Mutating a nanobody against a fungal phosphoglycerate mutase family protein

Target, a phosphoglycerate mutase family protein from fungi: MGWFDDSSDQAQAYEEVTQRPHEAKWSHELIGGAAAYEAAKAYEDHVAQNGHPDEHAQAKEILAGAIGFFVDREVETKGLDFIDREKAKRHAQQQAEEQLNNQYGDRW

Starting nanobody, numbered sequentially along the chain: QVQLVESGGGLVQAGGSLRLSCAASGFTLSIIEMHWYRQAPGKEREWVAAIYVSSGSTHYADSVKGRFTISRDNAKNTVYLQMNSLKPEDTAVYYCNVDVGRGHIIVDDYWGQGTQVTVSA

Modelled complex:
Amino acid sequence: MGWFDDSSDQAQAYEEVTQRPHEAKWSHELIGGAAAYEAAKAYEDHVAQNGHPDEHAQAKEILAGAIGFFVDREVETKGLDFIDREKAKRHAQQQAEEQLNNQYGDRW
Amino acid sequence: QVQLVESGGGLVQAGGSLRLSCAASGFTLSIIEMHWYRQAPGKEREWVAAIYVSSGSTHYADSVKGRFTISRDNAKNTVYLQMNSLKPEDTAVYYCNVDVGRGHIIVDDYWGQGTQVTVSA
């Protein structure tokens, strides 16, 4: 079960960023939404291979790593110097953690 | 001339409320995002809250969640921070920060001069 359905803002942001970058309306919200979408997938891949983290902080760190990688890669490869990476990462982390808690909040 | 002017700060007792305002003027670009930050003496500036103009989404730091509410008034180009249940730990200079852009690009951000909030025990 996906954290973000196909009609979600995050799924649409991910599609826009990855499939139509020169039409994208670049903002911290757009990149952050796309990064949150990717981080959800990365988290579930981690769980499939390693099981759920024992601590909430470990789960947050997995999300942060995936978010950081995605944001830094997109800013660098698409030349988005005008984007504040920390604002984009913060936005992504907030959304991803909200969904982490929705999916697994009773585990901690 | 682009200006961000914070107001509404002051001295208040613990448990009290204040409403901060940040009035934006002189902008030729679209406001895309608005943030509040704060800085206590001897500490690093910390993020407090954000509002995203297109979606209307709001976000808060854990330390203020449930007590503070960010909002905006499109007609006045103003962002607000309603601060309830204030604690001495909320004492700081509060700054607004605005990201602006054209089309699909954020092109710049602006900071206000700050407004002092002091919460006495």
């Amino acid at each position: 079960m996906g954290w973000f359905d196909d009609s979600s803002d995050q799924a649409q942001a991910y599609e826009e960023v990855t499939q139509r970058p020169h039409e994208a309306k670049w903002s911290h919200e757009l990149i952050g939404g796309a990064a949150a979408y990717e981080a959800a997938k990365a988290y579930e891949d981690h769980v499939a291979q390693n099981g759920h983290p024992d601590e909430h902080a470990q789960a947050k760190e997995i999300l942060a790593g995936a978010i950081g990688f995605f944001v830094d890669r997109e800013v660098e490869t698409k030349g988005l110097d005008f984007i504040d990476r920390e604002k984009a990462k913060r936005h992504a982390q907030q959304q991803a953690e909200e969904q982490l808690n929705n999916q697994y909040g009773d585990r901690w | 001339q682009v200006q961000l002017v914070e107001s509404g700060g002051g001295l208040v007792q613990a448990g009290g409320s204040l409403r901060l305002s940040c009035a934006a003027s002189g902008f030729t670009l679209s406001i895309i995002e608005m943030h509040w930050y704060r800085q206590a003496p001897g500490k690093e500036r910390e993020w407090v809250a954000a509002i995203y103009v297109s979606s209307g989404s709001t976000h808060y730091a854990d330390s203020v969640k449930g007590r503070f509410t960010i909002s905006r008034d499109n007609a006045k180009n103003t962002v607000y921070l309603q601060m309830n249940s204030l604690k001495p730990e909320d004492t700081a200079v509060y700054y607004c920060n605005v990201d602006v852009g054209r089309g699909h690009i954020i092109v710049d951000d602006y900071w206000g001069q700050g407004t002092q909030v002091t919460v006495s025990a």

All structures and binding effects described here came from computation, not from measurement.

Trial 1. When H104G was put into the binder, predicted affinity for the target rose sharply. H104, in CDR3, had rested against target K25, whereas the glycine only grazed target K25, W26 and S27. The gains were elsewhere: binder I106 formed a backbone-to-backbone hydrogen bond with target W26, and binder E33 reached the backbone of target E29. Removing the ring probably gave CDR3 the room or flexibility to settle against this target loop. The variant became the parent sequence.

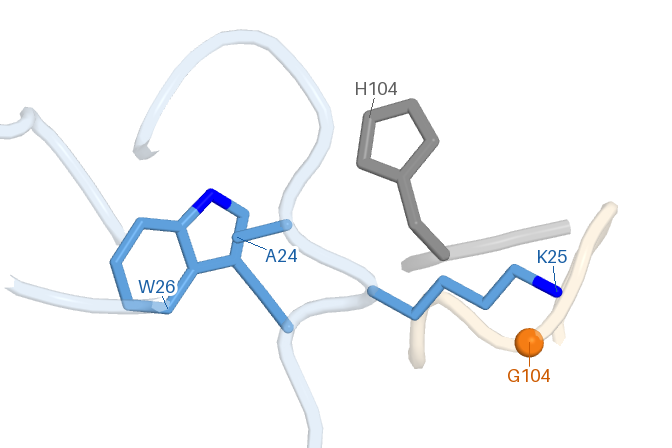
H104G near target A24, K25 and W26, with the old side chain gray, the new one orange and target residues blue. Only one of the repeated predictions is pictured each time, with dashes for its possible hydrogen bonds; the text follows the consensus of the predictions, so the two can differ.

Trial 2. The D99Y variant showed much poorer predicted binding. D99, in CDR3, had formed a salt bridge with K87 on a target helix, and with tyrosine there the binder could not be placed reliably. Losing the negative charge and adding a bulky ring could both have contributed. D99 stayed.

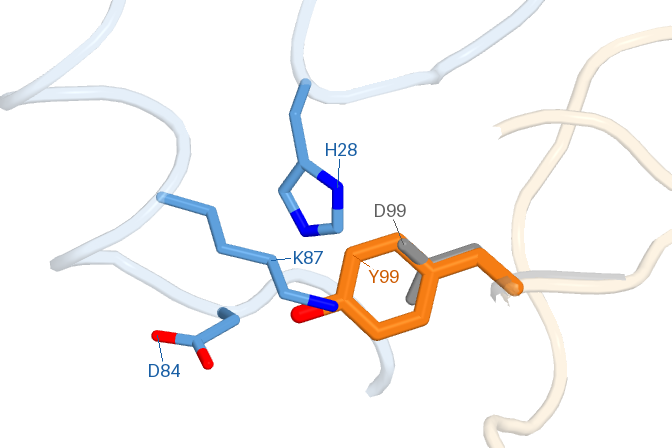
D99Y overlaid on the parent's pose, with target H28, D84 and K87.

Trial 3. In silico, Y52E lowered affinity for the target substantially and was dropped. Y52, in CDR2, had lain against target E29 and H91 and hydrogen-bonded to H91. The glutamate variant had no dependable bound structure. It lacked the broad ring that covered those residues, and it may also have been repelled by target E29.

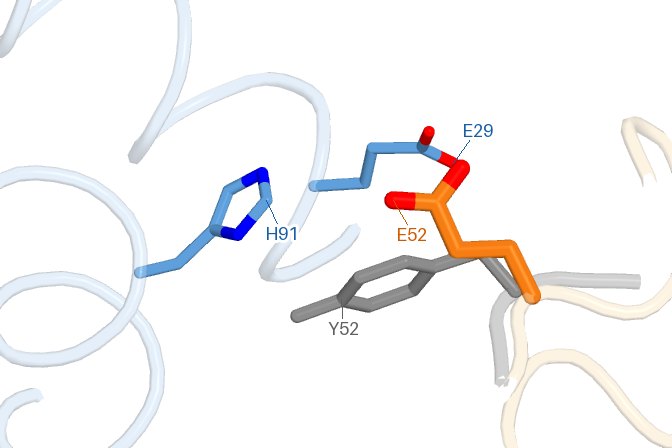
Y52E overlaid on the parent's pose, with target E29 and H91.

Trial 4. Under G104A, computed affinity for the target went down. Alanine restored packing against target K25, which the glycine had only brushed, but binder E33 lost its hydrogen bond to the backbone of target E29. Histidine had shown the same pattern, suggesting that even a methyl group here interfered with how the binder sat. The parent sequence kept G104.

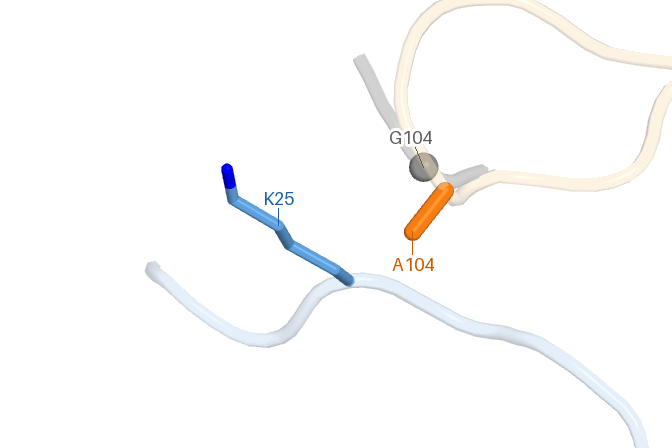
G104A beside target K25.

Trial 5. When Y52L was applied, modelled contact with the target weakened greatly, and no trustworthy pose emerged. Leucine is hydrophobic and uncharged, so repulsion could not explain this result. Its branched side chain presumably could not reproduce the tyrosine's flat contact with target E29 and H91, and it had no group for hydrogen bonding. Y52 was retained.

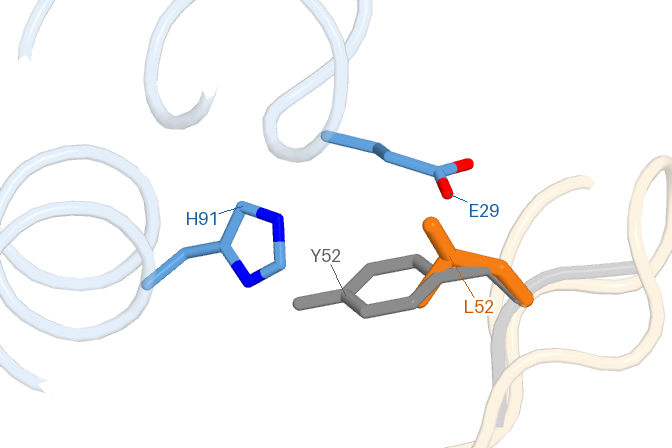
Y52L overlaid on the parent's pose, with target E29 and H91.

Trial 6. For Y52S, the computed call was far worse. Serine kept a hydroxyl, but on a side chain probably too short to reach target H91 or to lie against target E29 as the tyrosine had. The binder's position became uncertain, and the mutation was discarded.

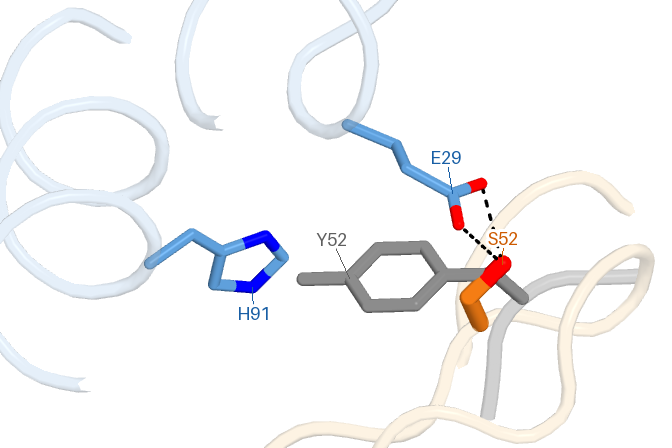
Y52S with target E29 and H91.

Trial 7. With H59T in the binder, predicted affinity for the target rose. H59, in CDR2, had pressed against target H91, while the smaller threonine made only light contact with target H91 and Q94. The contacts alone did not explain the gain, although less crowding against that helix was one possibility. The parent sequence now carried H104G and H59T.

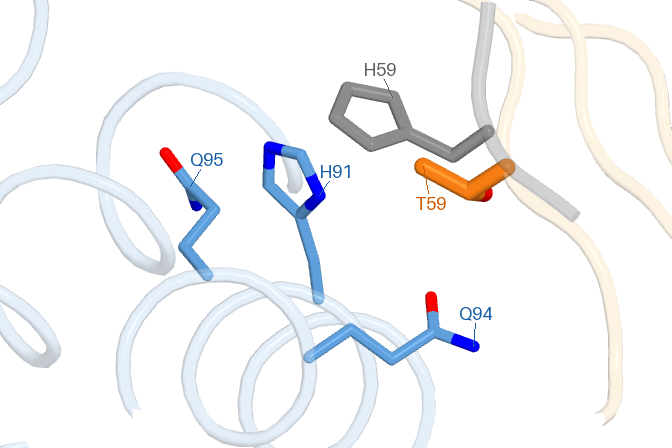
H59T near target H91, Q94 and Q95.

Trial 8. The D99S variant showed poorer predicted binding and was not kept. Serine hardly reached target H28 and K87, and the salt bridge from position 99 was gone. Binder D109 paired with target K87 instead, which may have been why the loss was milder than with tyrosine. The replacement bridge did not appear to make up for the original.

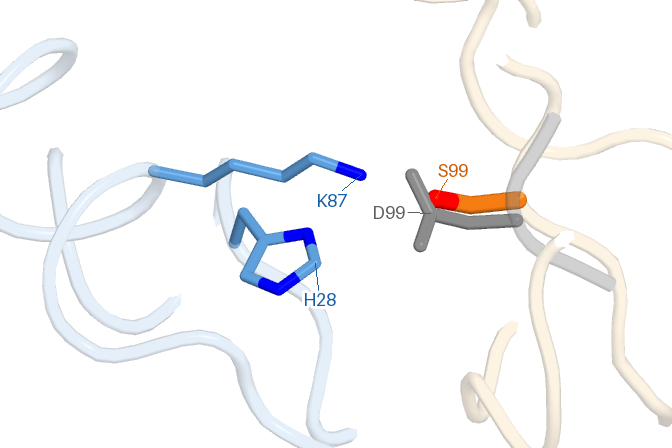
D99S with target H28 and K87.

Trial 9. In silico, I105T left affinity for the target about the same. In the parent sequence, this CDR3 isoleucine had leaned on target K25. Threonine lay against target W26 and hydrogen-bonded to its backbone, apparently an even trade of one contact for a more polar arrangement. With nothing clearly gained, I105 remained.

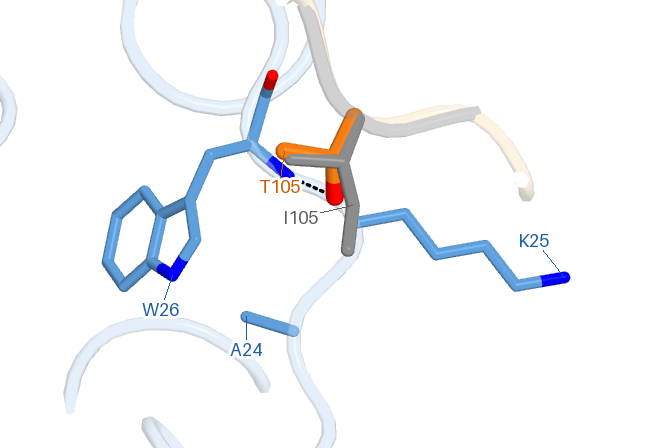
I105T near target A24, K25 and W26.

Trial 10. Under Y52M, computed affinity for the target went down steeply. In the current parent sequence, Y52 still packed against target E29 and H91 but no longer hydrogen-bonded to H91. Methionine, though long and flexible, gave no reliable complex and was set aside. This pointed to the ring's shape, more than its hydroxyl, as the likely contribution of tyrosine.

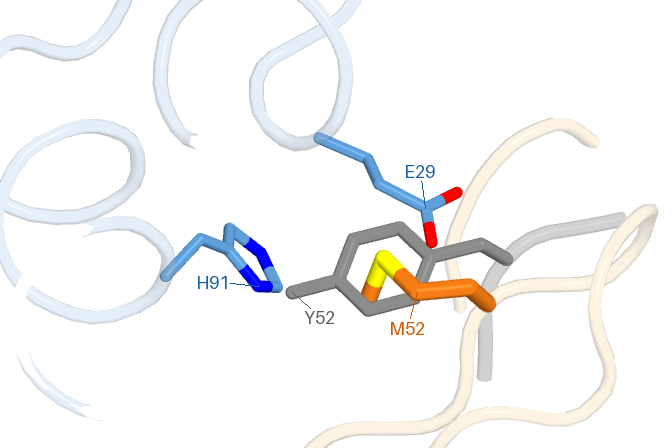
Y52M with target E29 and H91.

Trial 11. When G103Q was applied, modelled contact with the target persisted essentially unchanged. Glycine and glutamine at this CDR3 position both merely skimmed target K25. The added side chain probably faced solvent, where it neither helped nor got in the way. G103 stayed in the parent sequence.

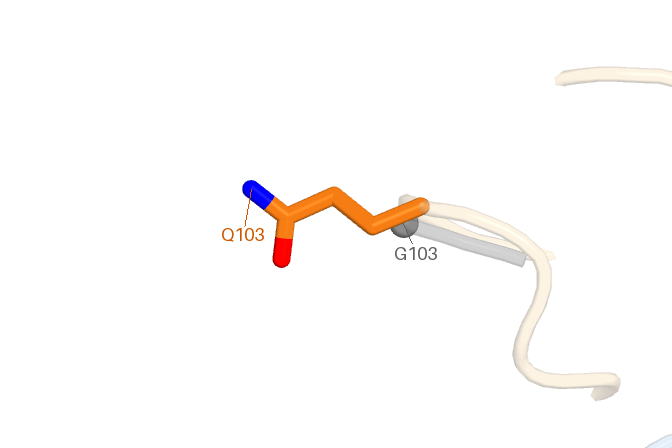
G103Q, with no target residue close enough to be drawn.

Trial 12. For S55D, the computed call was much worse. S55, in CDR2, had hydrogen-bonded to target E29, and the aspartate variant found no convincing pose. A serine hydroxyl can donate a hydrogen bond to a carboxylate, whereas aspartate normally cannot and carries the same charge as glutamate. The mutation likely turned an attraction into a repulsion, and it was dropped.

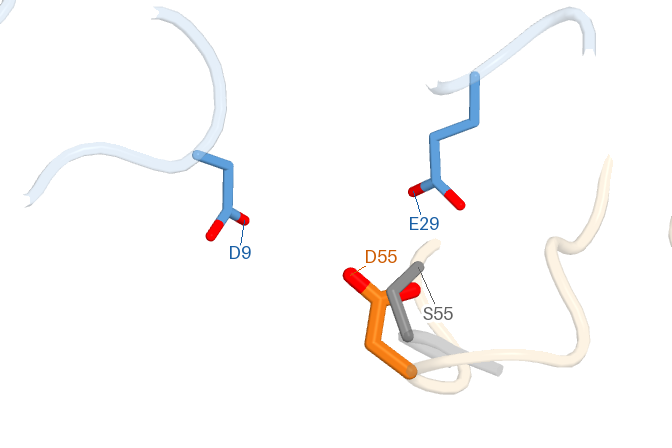
S55D overlaid on the parent's pose, with target D9 and E29.

Trial 13. When G103D was put into the binder, predicted affinity for the target held roughly level. The glycine's faint contact with target K25 became a hydrogen bond through the aspartate's backbone, but the new carboxylate formed no salt bridge with the lysine. An extra bond at this seemingly exposed edge brought no clear benefit, so the parent sequence was unchanged.

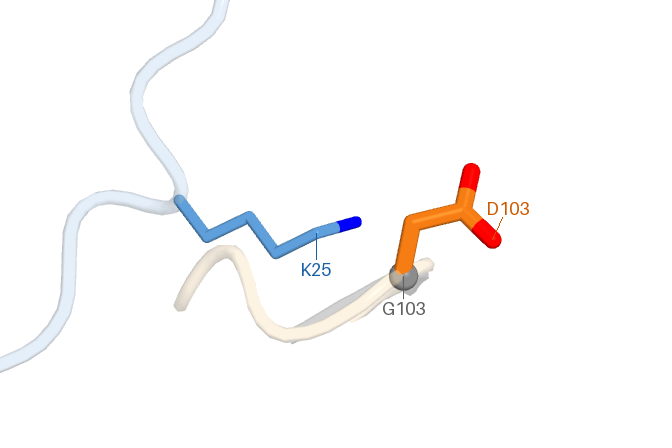
G103D beside target K25.

Trial 14. The G103S variant showed practically unchanged predicted binding and was not adopted. Like glycine, serine sat at the fringe of target K25. Position 103 had thus accepted small, long and charged side chains, unlike its neighbor 104, where even alanine was a setback.

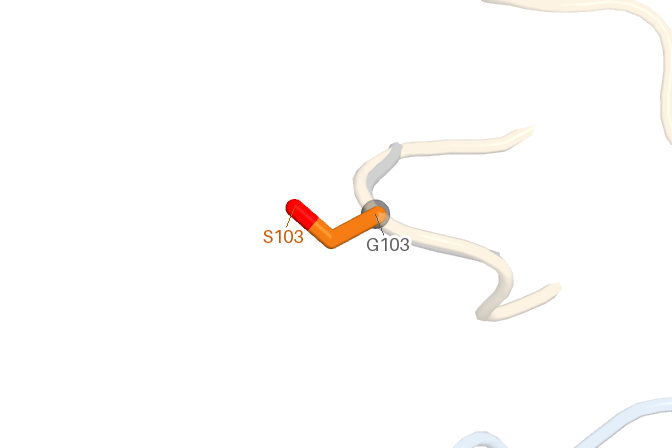
G103S, with no target residue near enough to be shown.

Trial 15. In silico, D99E lowered affinity for the target markedly. Glutamate preserved the charge that D99 had used to pair with target K87, yet the complex could no longer be modelled with confidence. Together with the tyrosine and serine results, this suggested a tight site that needed both a negative charge and a short side chain. D99 was kept.

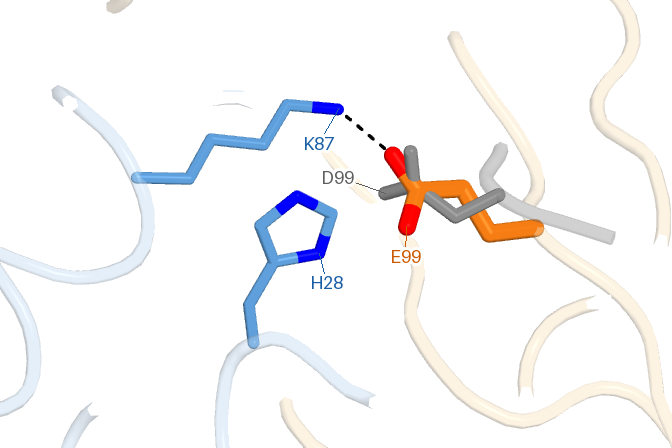
D99E with target H28 and K87.

Trial 16. Under E33F, computed affinity for the target went far down. E33, in CDR1, had packed against target H28 and hydrogen-bonded to both its side chain and the backbone of target H28 and E29. Phenylalanine can accept none of those bonds, and its bulk may have blocked the approach as well. The variant had no credible pose and was discarded.

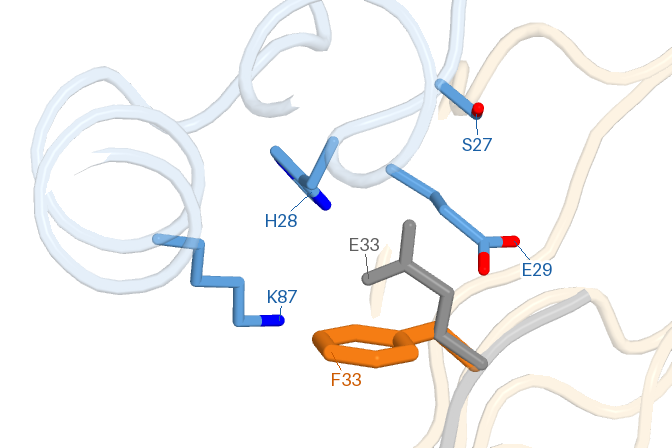
E33F overlaid on the parent's pose, with target S27, H28, E29 and K87.

Trial 17. When Y52K was applied, modelled contact with the target weakened severely. Lysine could in principle have paired with target E29, but no dependable complex formed. As with the other replacements, the likeliest cause was losing the ring's packing against target E29 and H91, which neither sign of charge made good. Y52 stayed.

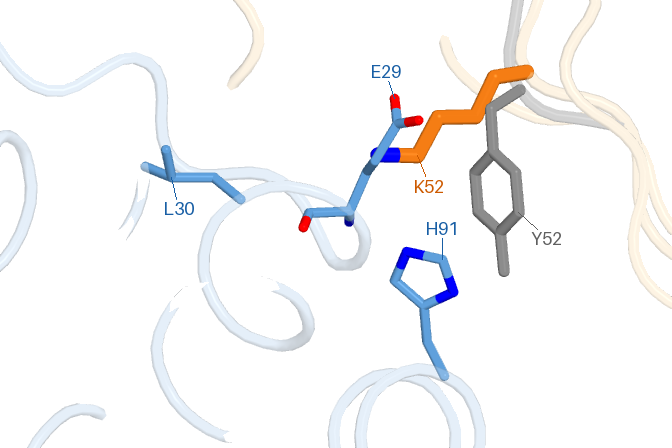
Y52K overlaid on the parent's pose, with target E29, L30 and H91.

Trial 18. For Y52N, the computed call was far worse, with the binder's placement unresolved. Asparagine has a planar amide that can form hydrogen bonds, but it was probably too small to span target E29 and H91 as tyrosine had. The mutation was not carried forward.

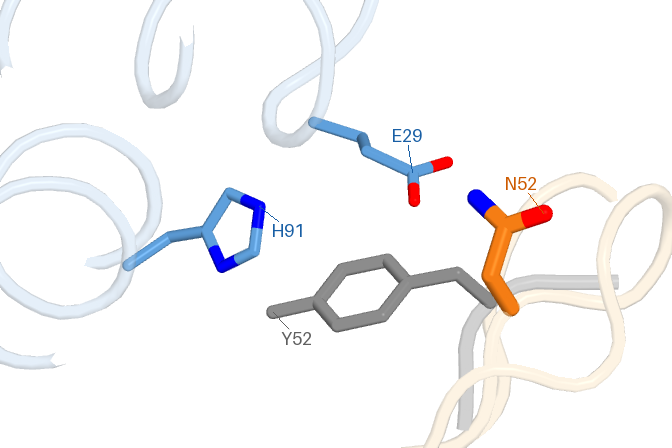
Y52N overlaid on the parent's pose, with target E29 and H91.

The best design overall carried H104G and H59T. It was predicted to bind far better than the starting nanobody, with a confidently modelled interface.

Final sequence: QVQLVESGGGLVQAGGSLRLSCAASGFTLSIIEMHWYRQAPGKEREWVAAIYVSSGSTTYADSVKGRFTISRDNAKNTVYLQMNSLKPEDTAVYYCNVDVGRGGIIVDDYWGQGTQVTVSA

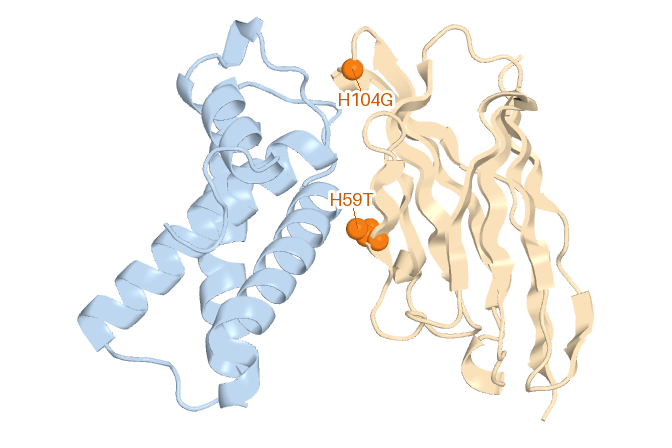
The whole final complex, with the target pale blue, the binder pale orange and the side chains that differ from the start shown as orange spheres.

For this target, the predictions favored a binder anchored on the helical residues H28, E29, K87 and H91. On the binder, that meant a carboxylate at 33 for target H28 and the adjoining backbone, a short acidic side chain at 99 for target K87, a small hydrogen-bond donor at 55 for target E29, and tyrosine at 52 across target E29 and H91. No other aromatic residue was tried at 52, and positions 33 and 55 were each tested with only one substitution. Binder H35 and N97 also met target K87, W47 lay against target R90 and Q94, and the Y60 backbone bonded to target Q94, but none of these was mutated.

Around those anchors, the predictions favored less bulk: threonine over histidine at binder position 59, and glycine at 104, which accompanied backbone pairing between binder I106 and target W26. Binder positions 103 and 105 tolerated the changes tried without a clear gain. The changes they disfavored were a side chain at 104, a non-aromatic residue at 52, an acid at 55, a hydrophobic ring at 33, and a longer or uncharged residue at 99.